Target, tripartite motif-containing protein 16-like from Clupeoidei: MADAISSNQDLFTCRVVDELKGHDTVSENKEKRTHLGETQSKSHQIIQERENKLQDLRKAVETLKSSVKTALEDSERIFTEMIRSIERSRSLVKELIRTQEKAAVSRAEGLLKRLEQEIAELKRRDAKLGQFLHTEDHIHFLKFSQTVSDPPQSKDSSSITINQNLSFEAVKKSVSTLEGQLEHFCQQEVMKISAVQAVFPEPLTREVLLRYFCHFTLDTNTADKYLHLSEGNRRVEWRAELQSYPDHPERFDGWPQVLCREGVTGRCYWEVEWGGENAVDIAVSYKSISRTRENKSVIGCNDQSWSMKLFSSSSFFRHDDKETELPLVRSSRIGVYVDHGAGTLAFYSISDTMTLLHRVQTTFTHTLYPGFLVGFRSSVKLL

Starting minibinder, 65 residues: MSEKERKKAKKLLLDILEFFIEKDVSPPYVEEELQNVDKQFPHNKEVKRIFERFMAYVRERRRRR

Co-folded model of the target and the binder:
Amino acid sequence: MADAISSNQDLFTCRVVDELKGHDTVSENKEKRTHLGETQSKSHQIIQERENKLQDLRKAVETLKSSVKTALEDSERIFTEMIRSIERSRSLVKELIRTQEKAAVSRAEGLLKRLEQEIAELKRRDAKLGQFLHTEDHIHFLKFSQTVSDPPQSKDSSSITINQNLSFEAVKKSVSTLEGQLEHFCQQEVMKISAVQAVFPEPLTREVLLRYFCHFTLDTNTADKYLHLSEGNRRVEWRAELQSYPDHPERFDGWPQVLCREGVTGRCYWEVEWGGENAVDIAVSYKSISRTRENKSVIGCNDQSWSMKLFSSSSFFRHDDKETELPLVRSSRIGVYVDHGAGTLAFYSISDTMTLLHRVQTTFTHTLYPGFLVGFRSSVKLL
Amino acid sequence: MSEKERKKAKKLLLDILEFFIEKDVSPPYVEEELQNVDKQFPHNKEVKRIFERFMAYVRERRRRR
Repeated sequence: MADAISSNQDLFTCRVVDELKGHDTVSENKEKRTHLGETQSKSHQIIQERENKLQDLRKAVETLKSSVKTALEDSERIFTEMIRSIERSRSLVKELIRTQEKAAVSRAEGLLKRLEQEIAELKRRDAKLGQFLHTEDHIHFLKFSQTVSDPPQSKDSSSITINQNLSFEAVKKSVSTLEGQLEHFCQQEVMKISAVQAVFPEPLTREVLLRYFCHFTLDTNTADKYLHLSEGNRRVEWRAELQSYPDHPERFDGWPQVLCREGVTGRCYWEVEWGGENAVDIAVSYKSISRTRENKSVIGCNDQSWSMKLFSSSSFFRHDDKETELPLVRSSRIGVYVDHGAGTLAFYSISDTMTLLHRVQTTFTHTLYPGFLVGFRSSVKLL
Repeated sequence: MSEKERKKAKKLLLDILEFFIEKDVSPPYVEEELQNVDKQFPHNKEVKRIFERFMAYVRERRRRR
């Protein structure tokens, strides 16, 4: 009776232990397989992302290699043309010196010949005079004395003219000055190049652009009389009432425009907020832009300025009186980026995201100043 | 072409022309302002018709100067 009960309890205990062990093992294996499947999927995603990055980096490396090749080829071509230009100038200077030498020698030989002829004539007269002084014939003496003319005066200030020297010292000085100027210019340009750091291209995100953030203020001396400046010269607003600005040679007269006081140097990024009932131009300009009522004074209507004209429904880029239609601007906040050395100008719409509106690649020859044309009942604020 | 937009454009053109008449403002400046209104409403025939009439007036006044 006790042995049968003990045997049944052992069998029951074994079955329960096996069932619990089997249940736990199956559950753990299923959970482990699911986790390994999820880990593999994450690993495949990471691998794919890294392969895409690798491909992007390979393309960037090839672009860099191509840019270096182009830069080396262009540099070699330009220096080759400069060397050829110098060689042509060397040949011209040599021919000028030879021509001047030949002319000077020919002139001197002419003078020598004239002097030799004069000396020979004077020697003939001297011999004749000596011959006559020994004569005893008083009548011949009187006749001879009447026929003898006075010695020729030095009639020829031009024959005594010291060579009209083209100064070979002036040529030496000019060539030496050219050498000094050329060395100076070459040294300056090489120093600019050696200050440039070659960097792997980084995408121009807003975070990157904000590293170059620059503060600007409006220059009250340039503001048209219909433009009101406020908020520490950081806001400009069109107003029908004339502003009481003193006369100034830099003041725009006839167009509602204003420039900033500070110039753009190197890499600069700034943001503006615009609004109002009509268009606004957000721009950069050389300070030499005309201030008059003429059309060439309008920002974007000359070769000295670049502007983006903004409407509530559209936008345009303008340079040298040529318009380019741009994507719809959905934000009142605009970013502007200039890399003066690279000749880059870019405009961005700033909202939850940054969107490139327009990019210009050119050469900037003068300091750039941010500027604005502020339309009827419109406004701009430097941020 | 909403009526709200048409009224807004018409009012803006009228206000610009009134400013030109009241102030001794150069005709080229007023022409630019009117052109900017036309560019804001490029598909509205009534706005374009008013714009052309006002531009003709401003250009005629310019010739008299």

The site was a surface of target loops and strands. The binder's first helix lay against target Phe376 and Arg377, with Phe19 also reaching Tyr226, Trp238 and Ala240. Its second helix ran from target Trp255 past Lys309 to Phe311. Below, residues numbered up to 65 belong to the binder and all others to the target. All structures and binding effects were computed, not measured. Each candidate was made from, and compared with, the reference, meaning the best design up to that point.

With lysine 23 changed to arginine, serine 26 to asparagine and glutamine 40 to glutamate, predicted binding was far weaker than in the starting design. Lys23 and Ser26 had only grazed the target, whereas Gln40 had hydrogen-bonded to Glu277, Asn278 and Ser313. No reliable pose emerged, leaving the cause unresolved.

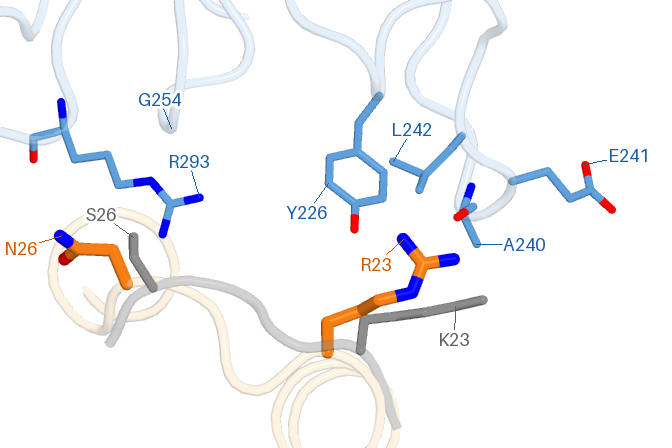
Lysine 23 to arginine and serine 26 to asparagine, overlaid on the earlier pose near target Tyr226, Ala240, Gly254 and Arg293, with old side chains gray, new ones orange and target residues blue. Dashes in these pictures mark polar contacts in a single prediction; the text goes by what most predictions agree on, which may be fewer bonds.

Computationally, the candidate carrying tyrosine 29 to tryptophan, glutamate 32 to tyrosine and glutamine 40 to methionine bound less well than the reference. Trp29 packed more widely but lost the hydrogen bond to Trp238, and Met40 lost those to Glu277 and Asn278. Tyr32 exchanged salt bridges for hydrogen bonds to Asp281 and Lys309 and packing on Leu373. Added nonpolar contact may not have repaid the lost polar bonds.

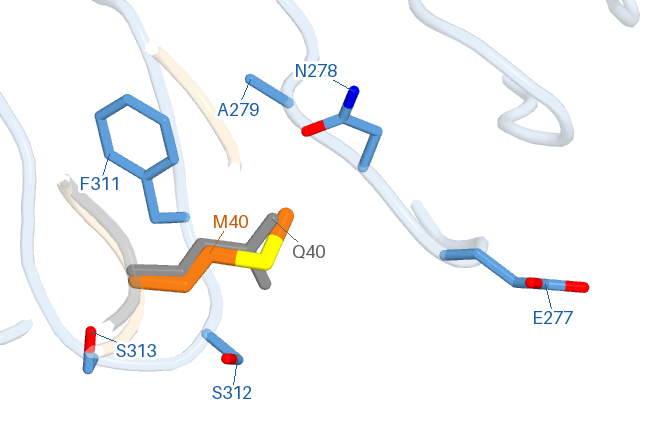
Glutamine 40 to methionine, near target Glu277, Asn278, Phe311 and Ser313.

Versus the reference, tyrosine 29 to threonine was predicted to bind far worse. The tyrosine had packed on Trp255 and Pro256 and hydrogen-bonded to Trp238. Threonine retained only Trp255, and Val25 also lost contact with Tyr226. The short side chain probably could not span this aromatic patch.

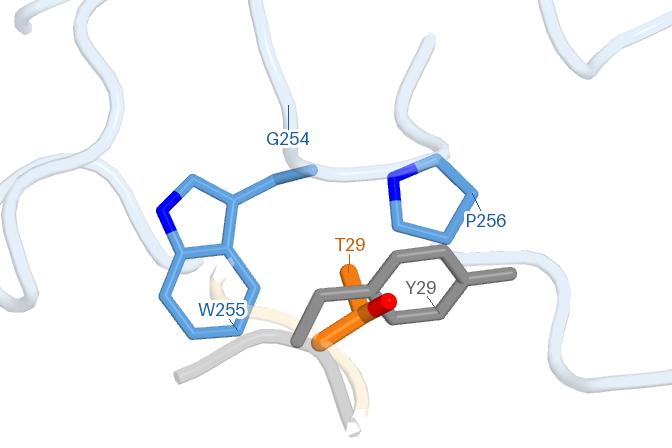
Tyrosine 29 to threonine, with the old binder overlaid on the new pose, near target Gly254, Trp255 and Pro256.

Changing aspartate 15 to histidine, isoleucine 16 to aspartate and valine 25 to alanine was expected to weaken binding greatly. The model could not place this candidate with confidence. The changes removed the acidic partner of Arg377, put a charge where isoleucine had covered Phe376, and shortened the side chain touching Tyr226; any could have contributed.

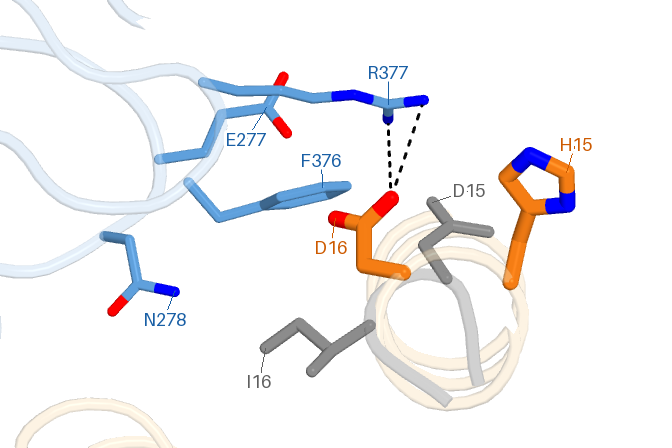
Isoleucine 16 to aspartate and aspartate 15 to histidine, near target Phe376 and Arg377.

In the candidate with isoleucine 16 changed to methionine, tyrosine 29 to histidine and lysine 39 to isoleucine, the modelled association was far weaker than in the reference. Its pose was also uncertain. Histidine plausibly lacked tyrosine's reach toward Trp238, and isoleucine could not reproduce the salt bridge from Lys39 to Glu323.

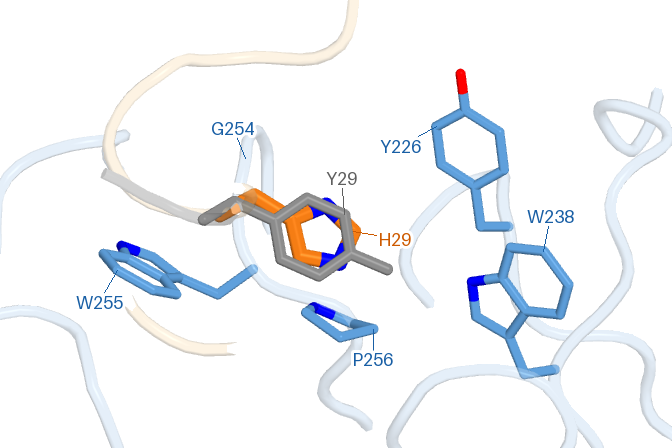
Tyrosine 29 to histidine, near target Trp238, Trp255 and Pro256.

The binder carrying isoleucine 16 to leucine, tyrosine 29 to valine and lysine 39 to tyrosine was computed to bind much less favorably than the reference. Leu16 still packed on Phe376. Tyr39 kept Phe311 and Phe316 but gave up the salt bridge, while Val29 lost Trp238 and Pro256. The resemblance to threonine suggested position 29 as a cause, although it was not isolated here.

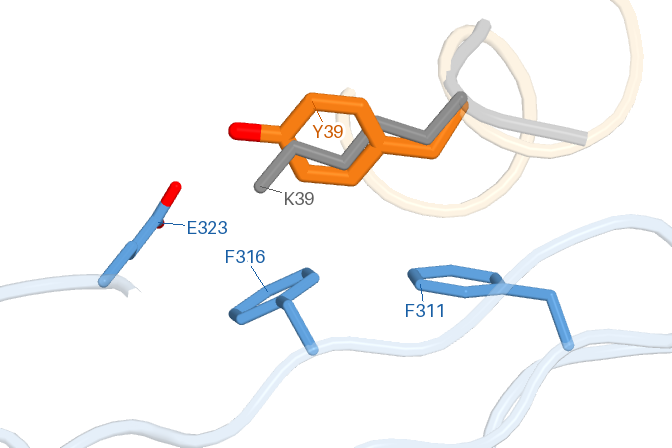
Lysine 39 to tyrosine, near target Phe311, Phe316 and Glu323.

Against the reference, leucine 12 to tyrosine, phenylalanine 19 to glutamate and lysine 23 to arginine together gave far worse predicted binding. No dependable pose was found. Leu12 had packed on Glu277 and Phe376, and Phe19 had sat among Tyr226, Trp238, Ala240 and Phe376. A carboxylate in that nonpolar setting was a likely liability, since burying an unpaired charge is costly.

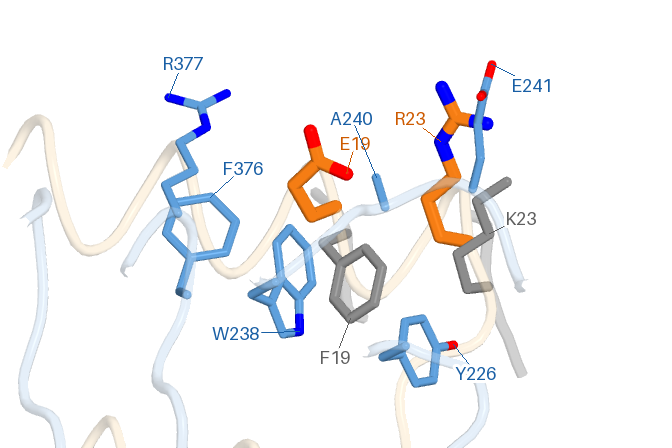
Phenylalanine 19 to glutamate and lysine 23 to arginine, near target Tyr226, Trp238, Ala240 and Phe376.

Asparagine 36 to aspartate was expected to leave binding about the same. Aspartate preserved the packing on Ala279, Lys309 and Phe311 and added a salt bridge to Lys309, while Glu32 lost contact with Trp255. The new charge may have added little because Glu32 already paired with that lysine.

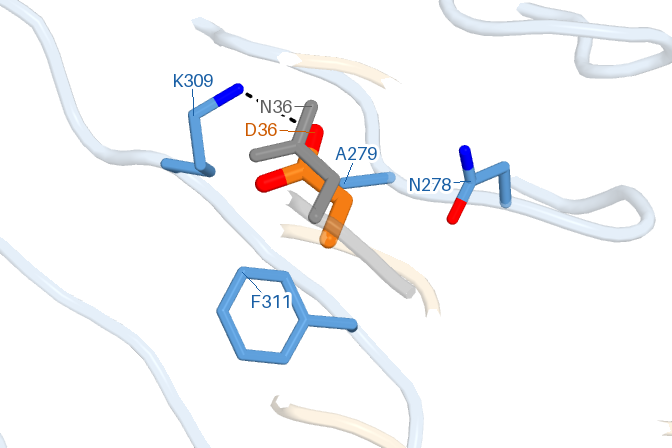
Asparagine 36 to aspartate, near target Ala279, Lys309 and Phe311.

With proline 28 changed to asparagine, predicted binding was stronger, and this candidate became the reference. Asparagine kept proline's packing on Trp255 and added a hydrogen bond to Asn295. A small polar side chain apparently suited this border between an aromatic ring and polar surface.

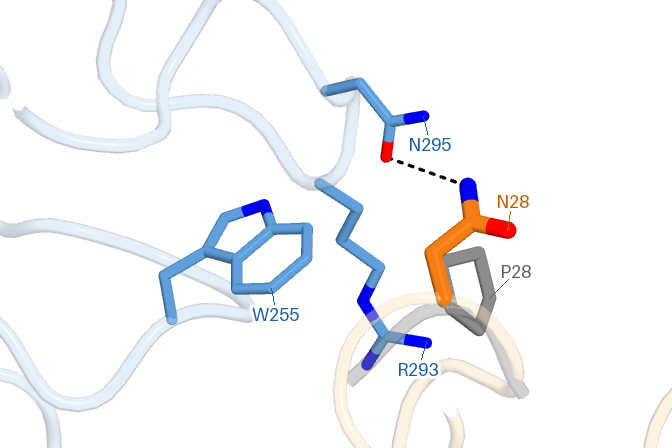
Proline 28 to asparagine, near target Trp255, Arg293 and Asn295.

Computationally, the candidate carrying leucine 12 to isoleucine, isoleucine 16 to methionine and glutamate 32 to valine bound far less well than the new reference. Met16 stayed on Phe376, but Ile12 left it and only brushed Glu277. Val32 kept Trp255 while forfeiting the salt bridges to Lys309 and Arg318. Either loss could have mattered.

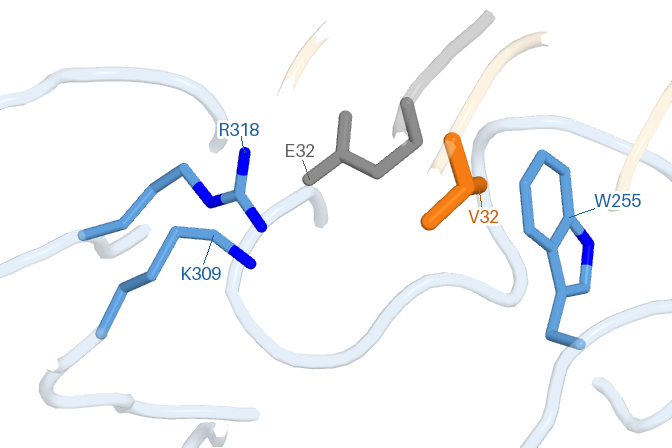
Glutamate 32 to valine, near target Trp255, Lys309 and Arg318.

Versus the reference, glutamine 40 to glutamate, now alone, was predicted to bind worse. Glutamate hydrogen-bonded to Ser312, Ser313 and Ser314 but abandoned Asn278 and the Glu277 backbone, and Lys39 came off Phe311. Glutamine's amide can donate a hydrogen bond to a backbone carbonyl, which a carboxylate cannot, and the serine contacts apparently did not compensate.

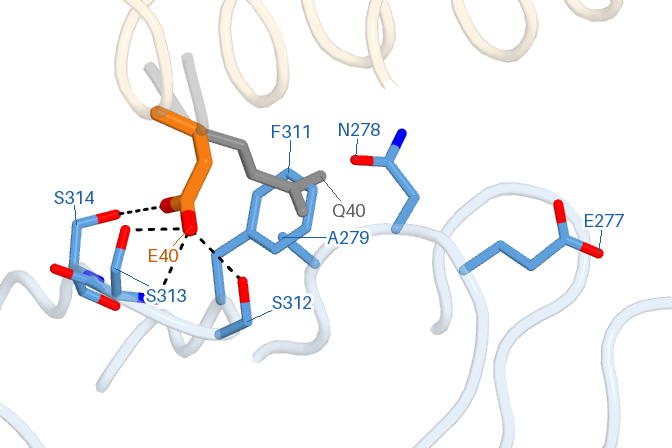
Glutamine 40 to glutamate, near target Glu277, Asn278 and Ser312 to Ser314.

Lysine 39 to arginine was expected to make little difference to binding. Arginine maintained the Glu323 salt bridge and Phe311 packing and also touched Phe316, which lysine did not in this reference. Either long, basic side chain seemed adequate.

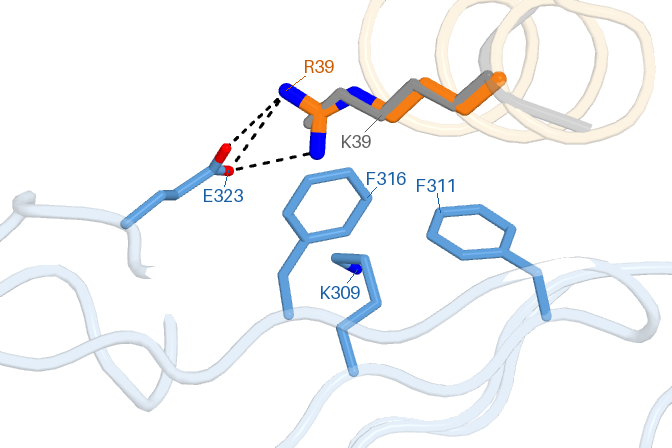
Lysine 39 to arginine, near target Phe311, Phe316 and Glu323.

With asparagine 28 changed to aspartate, modelled binding was about as strong as in the reference. Aspartate packed on Trp255 and Asn295 without the hydrogen bond. That bond therefore seemed dispensable, and the earlier gain may instead have reflected polarity or the removal of proline.

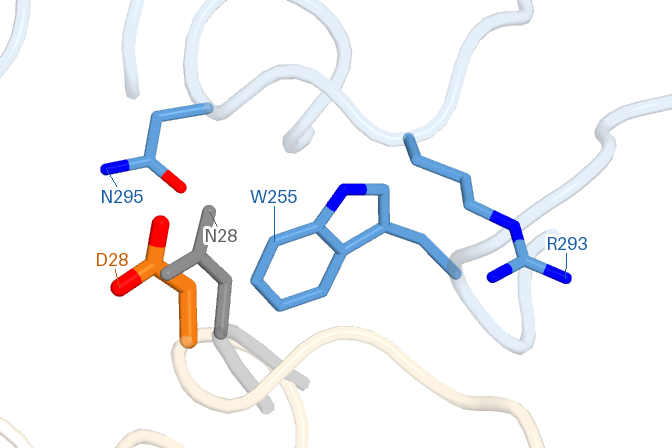
Asparagine 28 to aspartate, near target Trp255, Arg293 and Asn295.

The binder carrying serine 26 to proline was computed to bind much less favorably than the reference. Both residues only grazed Arg293, but other contacts shifted. Tyr29 hydrogen-bonded to Asp224 instead of Trp238, Asn28 lost its bond to Asn295, and Gln40 lost its bond to the Glu277 backbone. Proline's rigid ring may have reshaped the binder's loop and displaced the second helix.

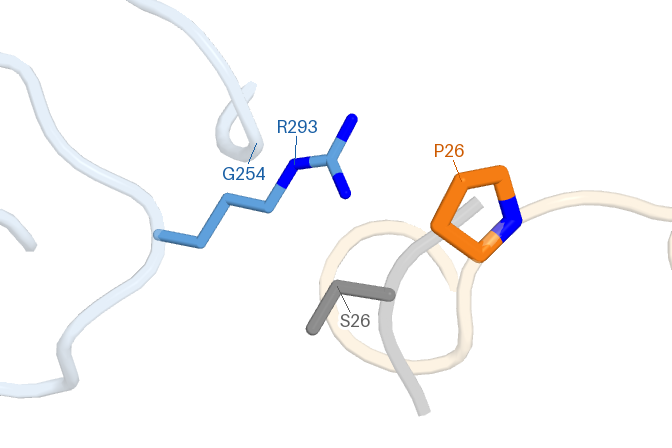
Serine 26 to proline, near target Gly254 and Arg293.

Against the reference, phenylalanine 20 to tyrosine, glutamate 32 to tyrosine and lysine 39 to arginine together gave better predicted binding, and all were retained. Tyr32 replaced the glutamate's salt bridges with hydrogen bonds to Asp281, Lys309 and Arg318, and packed on Leu373 as well as Trp255. Asn36 gained a hydrogen bond to Lys309. Arg39 kept Glu323 and added Phe316, though it approached the like-charged Lys309.

Position 20 made no stable target contact with either residue, and Arg39 alone had been neutral, so Tyr32 was a plausible but unproven source of the gain. Its earlier appearance in a weaker candidate had coincided with the replacement of Tyr29 and Gln40.

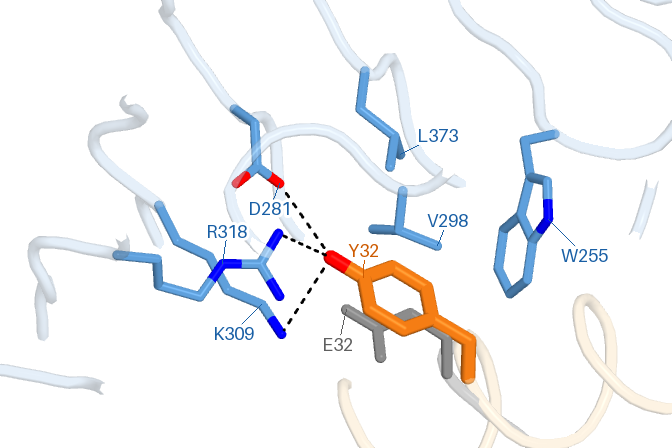
Glutamate 32 to tyrosine, near target Trp255, Asp281, Lys309, Arg318 and Leu373.

This was the best design overall, with a confidently modelled interface and far better predicted binding than the start. It carried Tyr20, Asn28, Tyr32 and Arg39, although Asn28 no longer hydrogen-bonded to Asn295.

Final sequence: MSEKERKKAKKLLLDILEFYIEKDVSPNYVEYELQNVDRQFPHNKEVKRIFERFMAYVRERRRRR

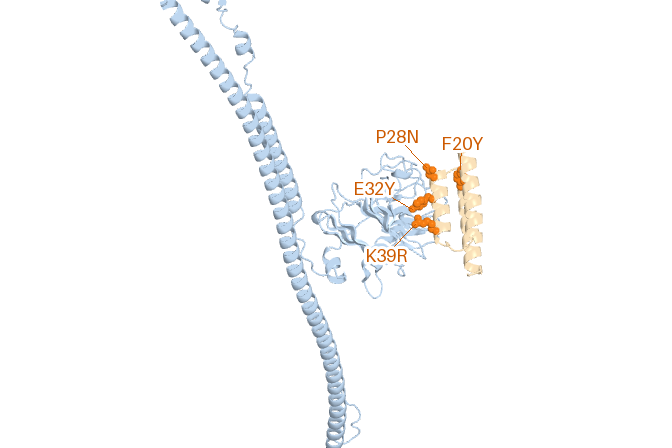
The final complex, with the target pale blue, the binder pale orange and side chains differing from the start as orange spheres.

Overall, the predictions favored a nonpolar first-helix face of Leu12, Ile16 and Phe19 around target Phe376, with Asp15 paired to Arg377 and Val25 on Tyr226, although these were only changed in combinations. On the second helix, they favored asparagine or aspartate at 28, tyrosine at 29 to join Trp238, Trp255 and Pro256, and probably tyrosine at 32 to combine packing with hydrogen bonds. Asparagine or aspartate served at 36, lysine or arginine at 39 beside Glu323, and glutamine at 40 for Glu277 and Asn278. Glu33, never varied, held Asn278 and the Phe376 backbone. The predictions argued against a short side chain at 29, proline at 26, glutamate at 40 and, less certainly, charges at 16 or 19.